# Mutating a nanobody against an HNH nuclease domain-containing protein

Target, an HNH nuclease domain-containing protein (possibly a single domain of it): MASTEEDVAYFKRLFRYEGGTLIRKVTTSSRALAGDSVGCENNAGYLQVSVKSKPLYVHRIIWEMHNGPIPEGMEIDHINQVRTDNRIENLRLVSHQGNLKKPIDEQWQY

Starting nanobody (both chains are numbered sequentially): QVQLQESGGGLVQAGGSLRLSCAASGNILSIRRMGWYRQAPGKERELVASILYIGDTKYADSVKGRFTISRDNAKNTVYLQMNSLKPEDTAVYYCAAEAYVYPSGGGGYAELRTYWGQGTQVTVSS

Structure prediction before any mutation:
């Protein structure tokens, strides 16, 4: 489900960005206190957080807070392929088709 | 690509006000940052103000408290309200946008690049 402008505005009220992490701005439960860093690693190695009872990826929230809703047909990828390194400079916008057909030279340029 | 169209420049007396606007158009996927730079004759271009999508702003010390930057994300438009203008504010003002555009060719990712407007003259007479 694509985020809306309203969703991104809500993220800005909940979180602030700090050096690859999200920090809670407001307390929403006894387990989600203002000042806490955000995210639990899932089985695939991504950080996730529950927002309005939906599991969302922290890297997607970070990107959207900086750039607005992820455009339809696009995804957010980790440049260095470290799934917990969510610094904004390590995130890139890729097409869903392009993500499936990544150029070979991109993979070898490290 | 991306076109940036500035408007609102002109001649104004010291102490007066102007409002600059800049609208971005083209094959834009998203705009992270918009802002204004200025260049006076014989000087290097300098940042005046910038604003991120998230709303965070930055101002040059020389304009802080006098200039206000804002953006309308739905219109891809940035504004600079310039109050209490001084002769030293005289310069060409350039809009800039840090934006993603649709990838071309066989590339699979969109690059974040900076685009520039043509500039609008602001002249503050004493």
């Amino acid at each position: 489900m694509a985020s809306t402008e309203e969703d991104v505005a809500y993220f800005k009220r909940l979180f602030r960005y700090e050096g690859g992490t999200l920090i809670r701005k407001v307390t929403t439960s006894s387990r989600a206190l203002a000042g806490d860093s955000v995210g639990c690693e899932n089985n695939a190695g991504y950080l996730q957080v529950s927002v309005k009872s939906k599991p969302l990826y922290v890297h997607r929230i970070i990107w959207e807070m900086h750039n607005g809703p992820i455009p339809e047909g696009m995804e957010i990828d980790h440049i260095n392929q470290v799934r917990t390194d969510n610094r904004i400079e390590n995130l890139r916008l890729v097409s869903h088709q392009g993500n499936l057909k990544k150029p070979i030279d991109e993979q070898w340029q490290y | 690509q991306v076109q940036l169209q500035e408007s609102g420049g002109g001649l104004v007396q010291a102490g007066g006000s102007l409002r600059l606007s800049c609208a971005a158009s083209g094959n834009i996927l998203s705009i992270r940052r918009m802002g204004w730079y200025r260049q006076a004759p014989g000087k290097e271009r300098e940042l005046v103000a910038s604003i991120l999508y998230i709303g965070d702003t930055k101002y040059a010390d020389s304009v802080k408290g006098r200039f206000t930057i804002s953006r309308d994300n739905a219109k891809n438009t940035v504004y600079l309200q310039m109050n209490s203008l001084k002769p030293e504010d005289t310069a060409v003002y350039y809009c800039a946008a840090e934006a993603y555009v649709y990838p071309s060719g066989g590339g699979g990712y969109a690059e974040l690049r900076t685009y520039w407007g043509q500039g609008t003259q602001v002249t503050v007479s004493s």

All structures and binding effects described here are computed predictions, not laboratory measurements.

## Mutant 1

Q: What does R32N, in CDR1, do to the starting design?

A: Computed binding goes down sharply. The binder's Arg32 hydrogen bonds to target Asn67 and lies against target Ile88. With asparagine there, the nanobody has no reliable placement, perhaps because the shorter side chain cannot reach those partners. The starting design remains the running best.

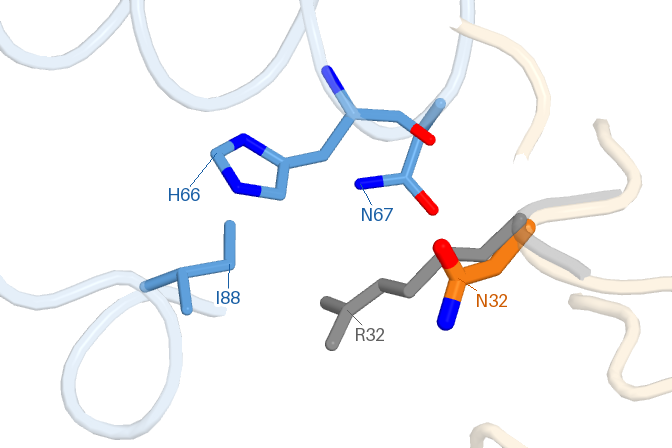
R32N near target His66, Asn67 and Ile88, with the old side chain in gray, the new in orange and target residues in blue. Here and below, any dashes link polar atoms that lie close in one sampled model; only those that persist from model to model count as bonds in the text.

## Mutant 2

Q: How do L29I, Y53H, I54G and Y109L, spread over all three CDRs, fare together?

A: They bring a large predicted loss and are dropped. Originally, Leu29 touches target Pro71 and Leu93, Tyr53 hydrogen bonds to target Glu5, Ile54 meets target Lys12 and Met65, and Tyr109 rests on target Arg92 and Val94. Reduced packing surface may matter, but the mutant's pose is uncertain and no single mutation can be blamed.

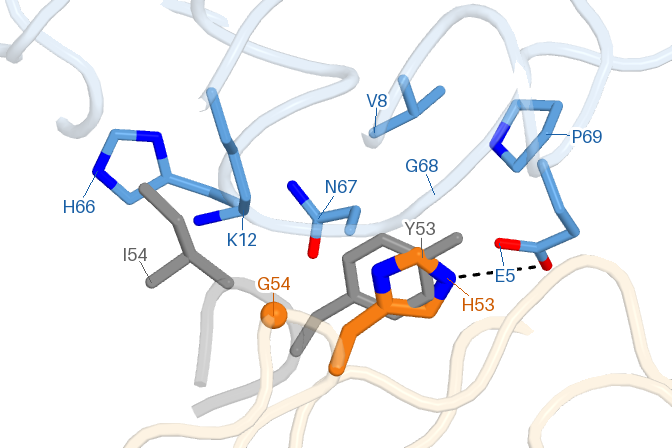
Y53H and I54G beside target Glu5, Val8, Lys12 and His66 through Pro69.

## Mutant 3

Q: What comes of Y109I alone, in CDR3?

A: Computed binding goes up, and this becomes the running best. Isoleucine touches target Arg92 and Val94 just as tyrosine does, while the nanobody changes position. A compact, branched side chain may fit better here, though the unchanged partners leave the reason open.

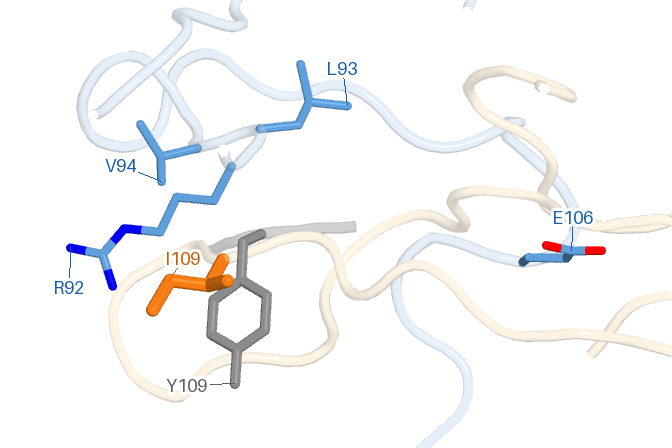
Y109I with target Arg92, Leu93, Val94 and Glu106.

## Mutant 4

Q: With Ile109 in place, what is the effect of G55R in CDR2?

A: It is predicted to diminish binding greatly and is discarded. The binder's Gly55 only grazes target Lys12, and the mutant cannot be placed with confidence. Arginine plausibly crowds this spot and repels the positively charged lysine.

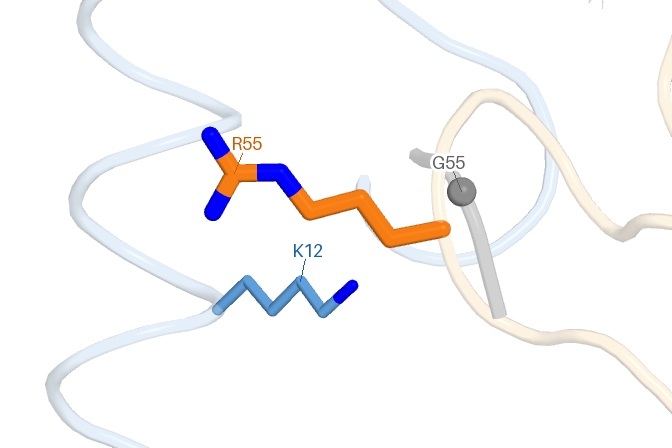
G55R overlaid on the earlier design's pose, beside target Lys12.

## Mutant 5

Q: Does the larger ring of Y53W, in CDR2, change anything?

A: Computed binding stays about level, so Tyr53 is kept. Tyrosine hydrogen bonds to target Glu5 and lies along target Asn67, Gly68 and Pro69. Tryptophan keeps those loop contacts but replaces the hydrogen bond with packing against target Glu5 and Val8, apparently an even trade.

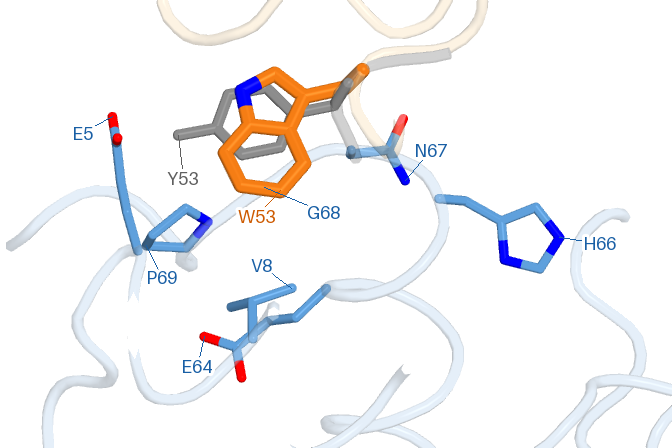
Y53W among target Glu5, Val8, Asn67, Gly68 and Pro69.

## Mutant 6

Q: What happens when I54Q in CDR2 joins Y100I, I109E and A110W in CDR3?

A: The mutant is far inferior by the score, and the running best stands. Beforehand, Ile54 and Ile109 supply nonpolar contacts, Tyr100 hydrogen bonds to target Trp63, and Ala110 pairs with the backbone of target Leu93. Afterward, no dependable pose emerges. Added polarity, a lost ring or bulk at position 110 could each contribute.

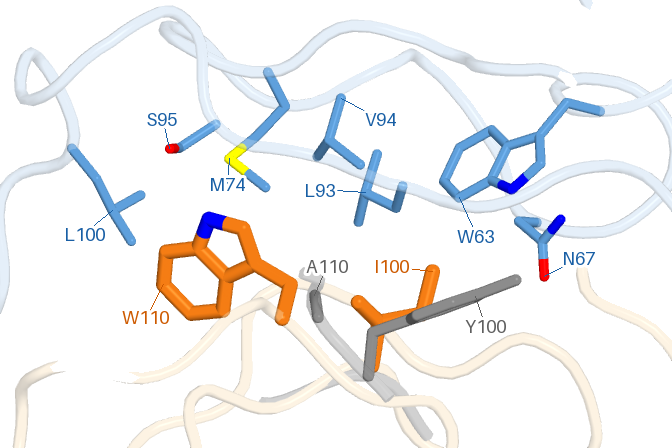
A110W and Y100I overlaid on the earlier design's pose, near target Trp63, Asn67, Met74 and Leu93.

## Mutant 7

Q: How does A110Y, in CDR3, do on its own?

A: Computed binding falls steeply, so alanine stays. Tyrosine retains the backbone hydrogen bond to target Leu93 and adds contacts with target Met74, Val94 and Ser95. However, the nanobody moves, and its Ile54 loses a backbone hydrogen bond to target Lys12. Making room for the ring seems to disturb the interface elsewhere.

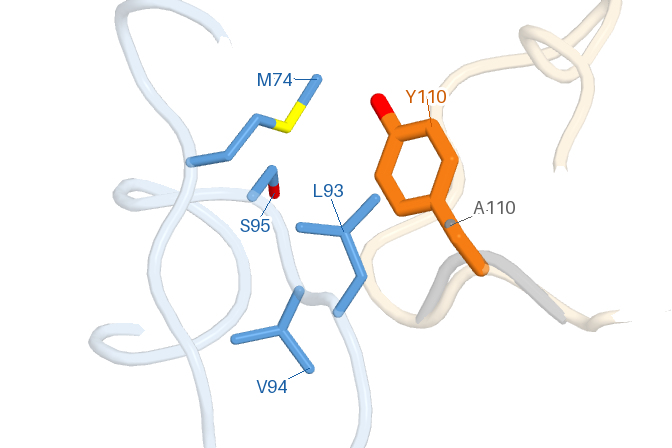
A110Y against target Met74, Leu93, Val94 and Ser95.

## Mutant 8

Q: And A110L, an aliphatic option at the same position?

A: This is a predicted loss against the running best, though milder than with tyrosine. Leucine also keeps the backbone bond, reaches target Met74, Val94 and Ser95, and displaces the nanobody. Ala110 is retained, and the trend suggests that small size matters more here than extra contact.

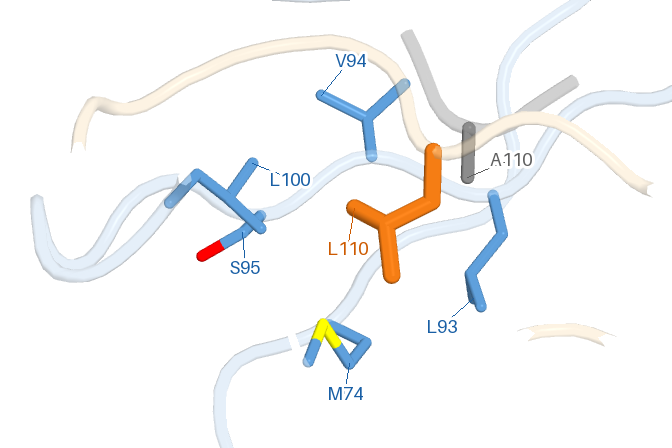
A110L with target Met74, Leu93, Val94, Ser95 and Leu100.

## Mutant 9

Q: What follows from combining S30F and I31M in CDR1, I54P in CDR2 and A110V in CDR3?

A: A large predicted loss follows, and none is kept. In the running best, Ser30 hydrogen bonds to the backbone of target Asn67, which Ile31 just brushes, while Ile54 and Ala110 make backbone hydrogen bonds with target Lys12 and Leu93. Proline and branched valine might strain those backbone arrangements, but without a trustworthy mutant pose the cause is unresolved.

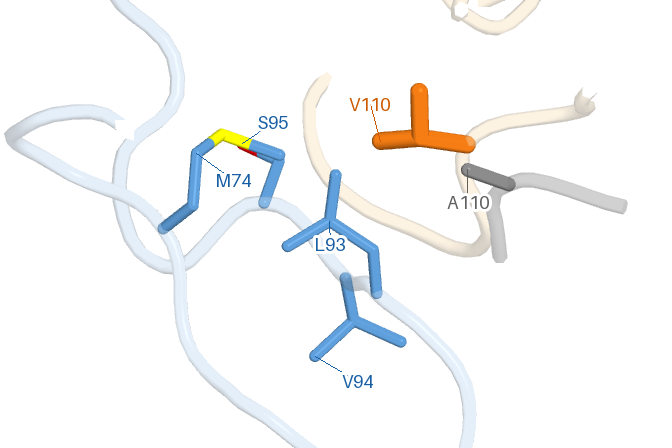
A110V near target Met74, Leu93, Val94 and Ser95.

## Mutant 10

Q: How does N27Y in CDR1 fare alongside Y102W, G108S and I109L in CDR3?

A: The set is predicted to diminish binding severely and is left behind. Tyr27 gains a contact with target Pro103, while Trp102 keeps that proline and trades target Lys102 for Leu100. Ser108 preserves the backbone bond to target Ser95, but Leu109 lets go of target Val94.

Elsewhere, the binder's Asp56 loses its salt bridge to target Lys12, Ile54 stops packing against that lysine, and Arg32 leaves target Ile88. These losses may outweigh the additions, though they cannot be traced to one mutation.

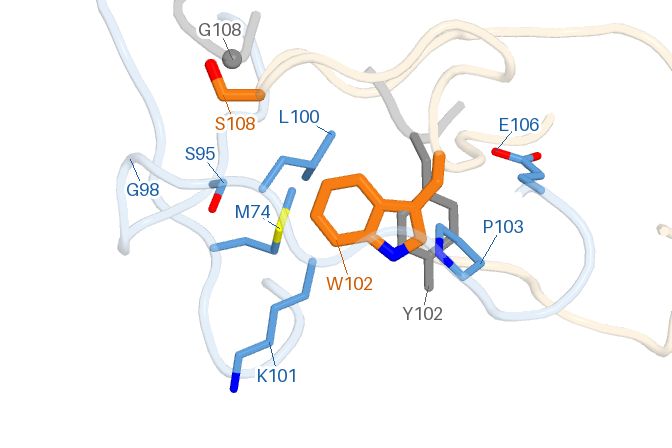
Y102W and G108S with target Met74, Ser95, Leu100 and Pro103.

## Mutant 11

Q: What does R32N do now that the binder carries Ile109?

A: Computed binding again goes far down, and Arg32 stays. Arginine still bonds to target Asn67 and touches target Ile88, whereas asparagine leaves the pose unsettled. The same result in both backgrounds suggests that arginine's reach or charge matters.

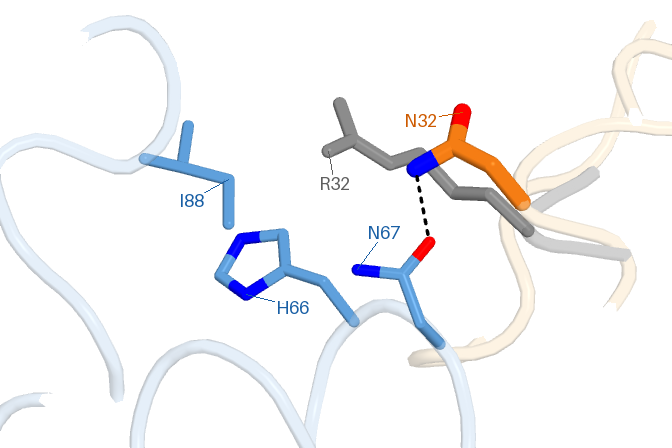
R32N beside target His66, Asn67 and Ile88.

## Mutant 12

Q: What about Y53F and I54V in CDR2, with Y100F and G108Y in CDR3?

A: The combination is superior by the score and becomes the running best. Lacking hydroxyls, Phe53 and Phe100 give up their hydrogen bonds to target Glu5 and Trp63, respectively, yet still touch those residues, and Phe100 adds target Asn67. Val54 keeps the backbone bond with target Lys12 but leaves target Met65. Tyr108 maintains backbone pairing with target Ser95 and now leans on target Val94.

The nanobody also shifts, parting Leu29 from target Pro71 and Arg32 from target Ile88. New aromatic packing may compensate, but the credit belongs to the whole set.

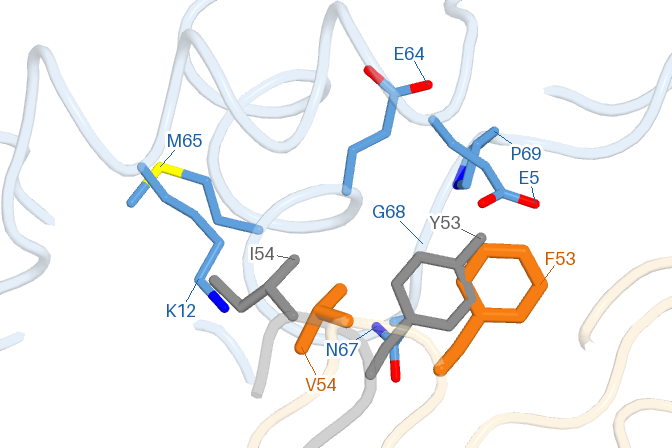
Y53F and I54V with target Glu5, Lys12, Met65, Gly68 and Pro69.

## Mutant 13

Q: How does this design respond to S30I in CDR1?

A: The mutation is predicted to boost binding and is carried forward. Serine at this stage only skims target Pro71, whereas isoleucine covers target Gly68, Pro69 and Pro71. The proline rings offer a nonpolar surface that likely suits it. The binder's Leu29 also regains target Pro71, and framework Asn73 forms a hydrogen bond to target Glu5.

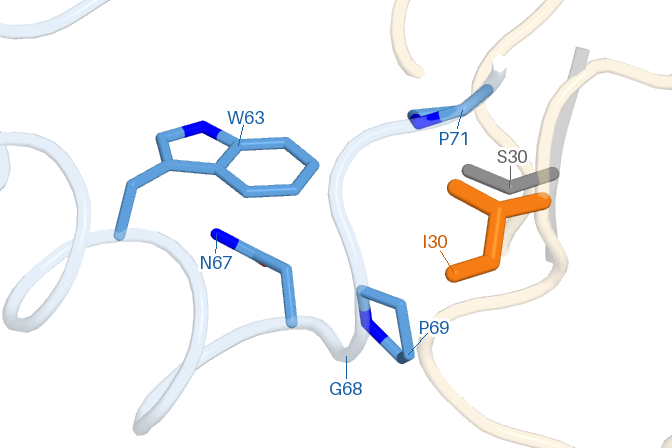
S30I near target Trp63, Asn67, Gly68, Pro69 and Pro71.

## Mutant 14

Q: What does I30V, which trims one carbon from that side chain, do?

A: Computed binding goes down, so Ile30 remains. Valine holds on to target Pro71 but misses Gly68 and Pro69, suggesting that it is too short to span the patch.

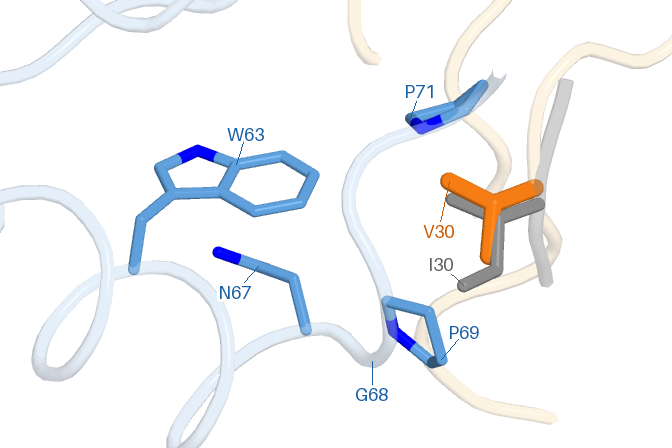
I30V beside target Gly68, Pro69 and Pro71.

## Mutant 15

Q: And I30G, which removes the side chain entirely?

A: The predicted loss is large, leaving the running best unchanged. Glycine makes no lasting contact with the target, the nanobody repositions, and Leu29 loses target Pro71. The binder's Tyr102 picks up target Met74 and Ser95, apparently too little to replace the packing on the proline loop.

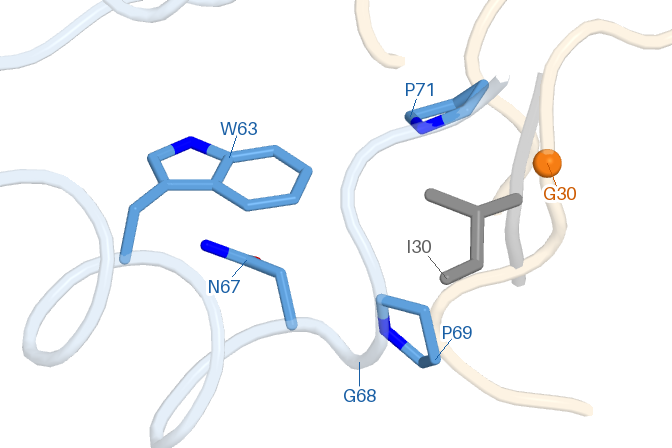
I30G beside target Gly68, Pro69 and Pro71.

## Mutant 16

Q: What results from placing a charge in CDR3 with F100R?

A: The mutant is inferior by the score, and Phe100 is kept. Phenylalanine sits against target Trp63, Asn67 and Leu93. Arginine still touches Trp63 and Leu93 and hydrogen bonds to Asn67. The binder's Arg32 also gains a bond to the backbone of target His66, and its Pro103 meets target Met74. These contacts do not explain the loss, which might reflect the cost of partly burying a charge.

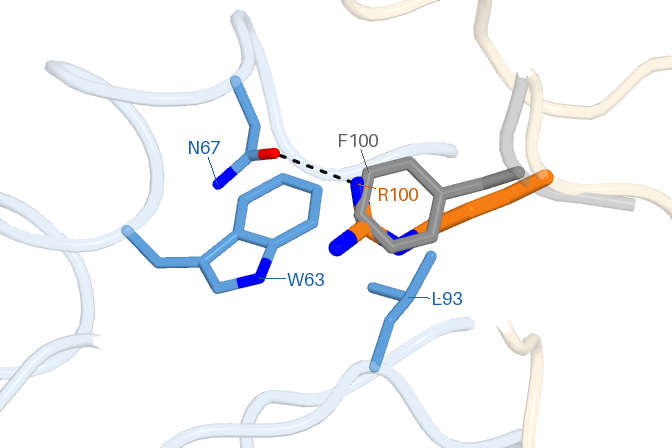
F100R with target Trp63, Asn67 and Leu93.

## The overall best design

Mutant 13 is the overall best, far superior to the start by the score and with a confidently predicted interface. It carries S30I, Y53F, I54V, Y100F, G108Y and Y109I.

Final sequence: QVQLQESGGGLVQAGGSLRLSCAASGNILIIRRMGWYRQAPGKERELVASILFVGDTKYADSVKGRFTISRDNAKNTVYLQMNSLKPEDTAVYYCAAEAFVYPSGGGYIAELRTYWGQGTQVTVSS

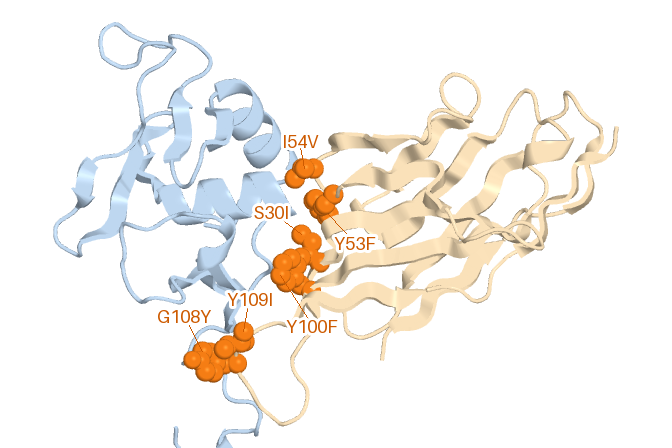
The whole final complex, with the target in pale blue, the binder in pale orange and side chains that differ from the start as orange spheres.

## What this target wants from a binder

In CDR1, the predictions favor isoleucine at position 30, long enough to cover the target's Gly68, Pro69 and Pro71, with Leu29 alongside on target Pro71 and Met74. They also favor keeping Arg32, which bonds to target Asn67.

Along the target's strand from Arg92 to Ser95, they favor backbone pairing through binder positions 108 and 110, with isoleucine at 109 and a small alanine at 110. An aromatic ring at 100 suits target Trp63 and Leu93, as one at 53 suits target Gly68 and Pro69, although Phe53, Val54, Phe100 and Tyr108 improve on the original residues only as a tested group. The favored design also holds target Lys12 through Val54 and Asp56, and target Glu5 through Asn73.

The predictions argue against shortening binder residues 30 or 32, placing arginine at 55 or 100, and enlarging residue 110, even when the larger side chain touches more of the target.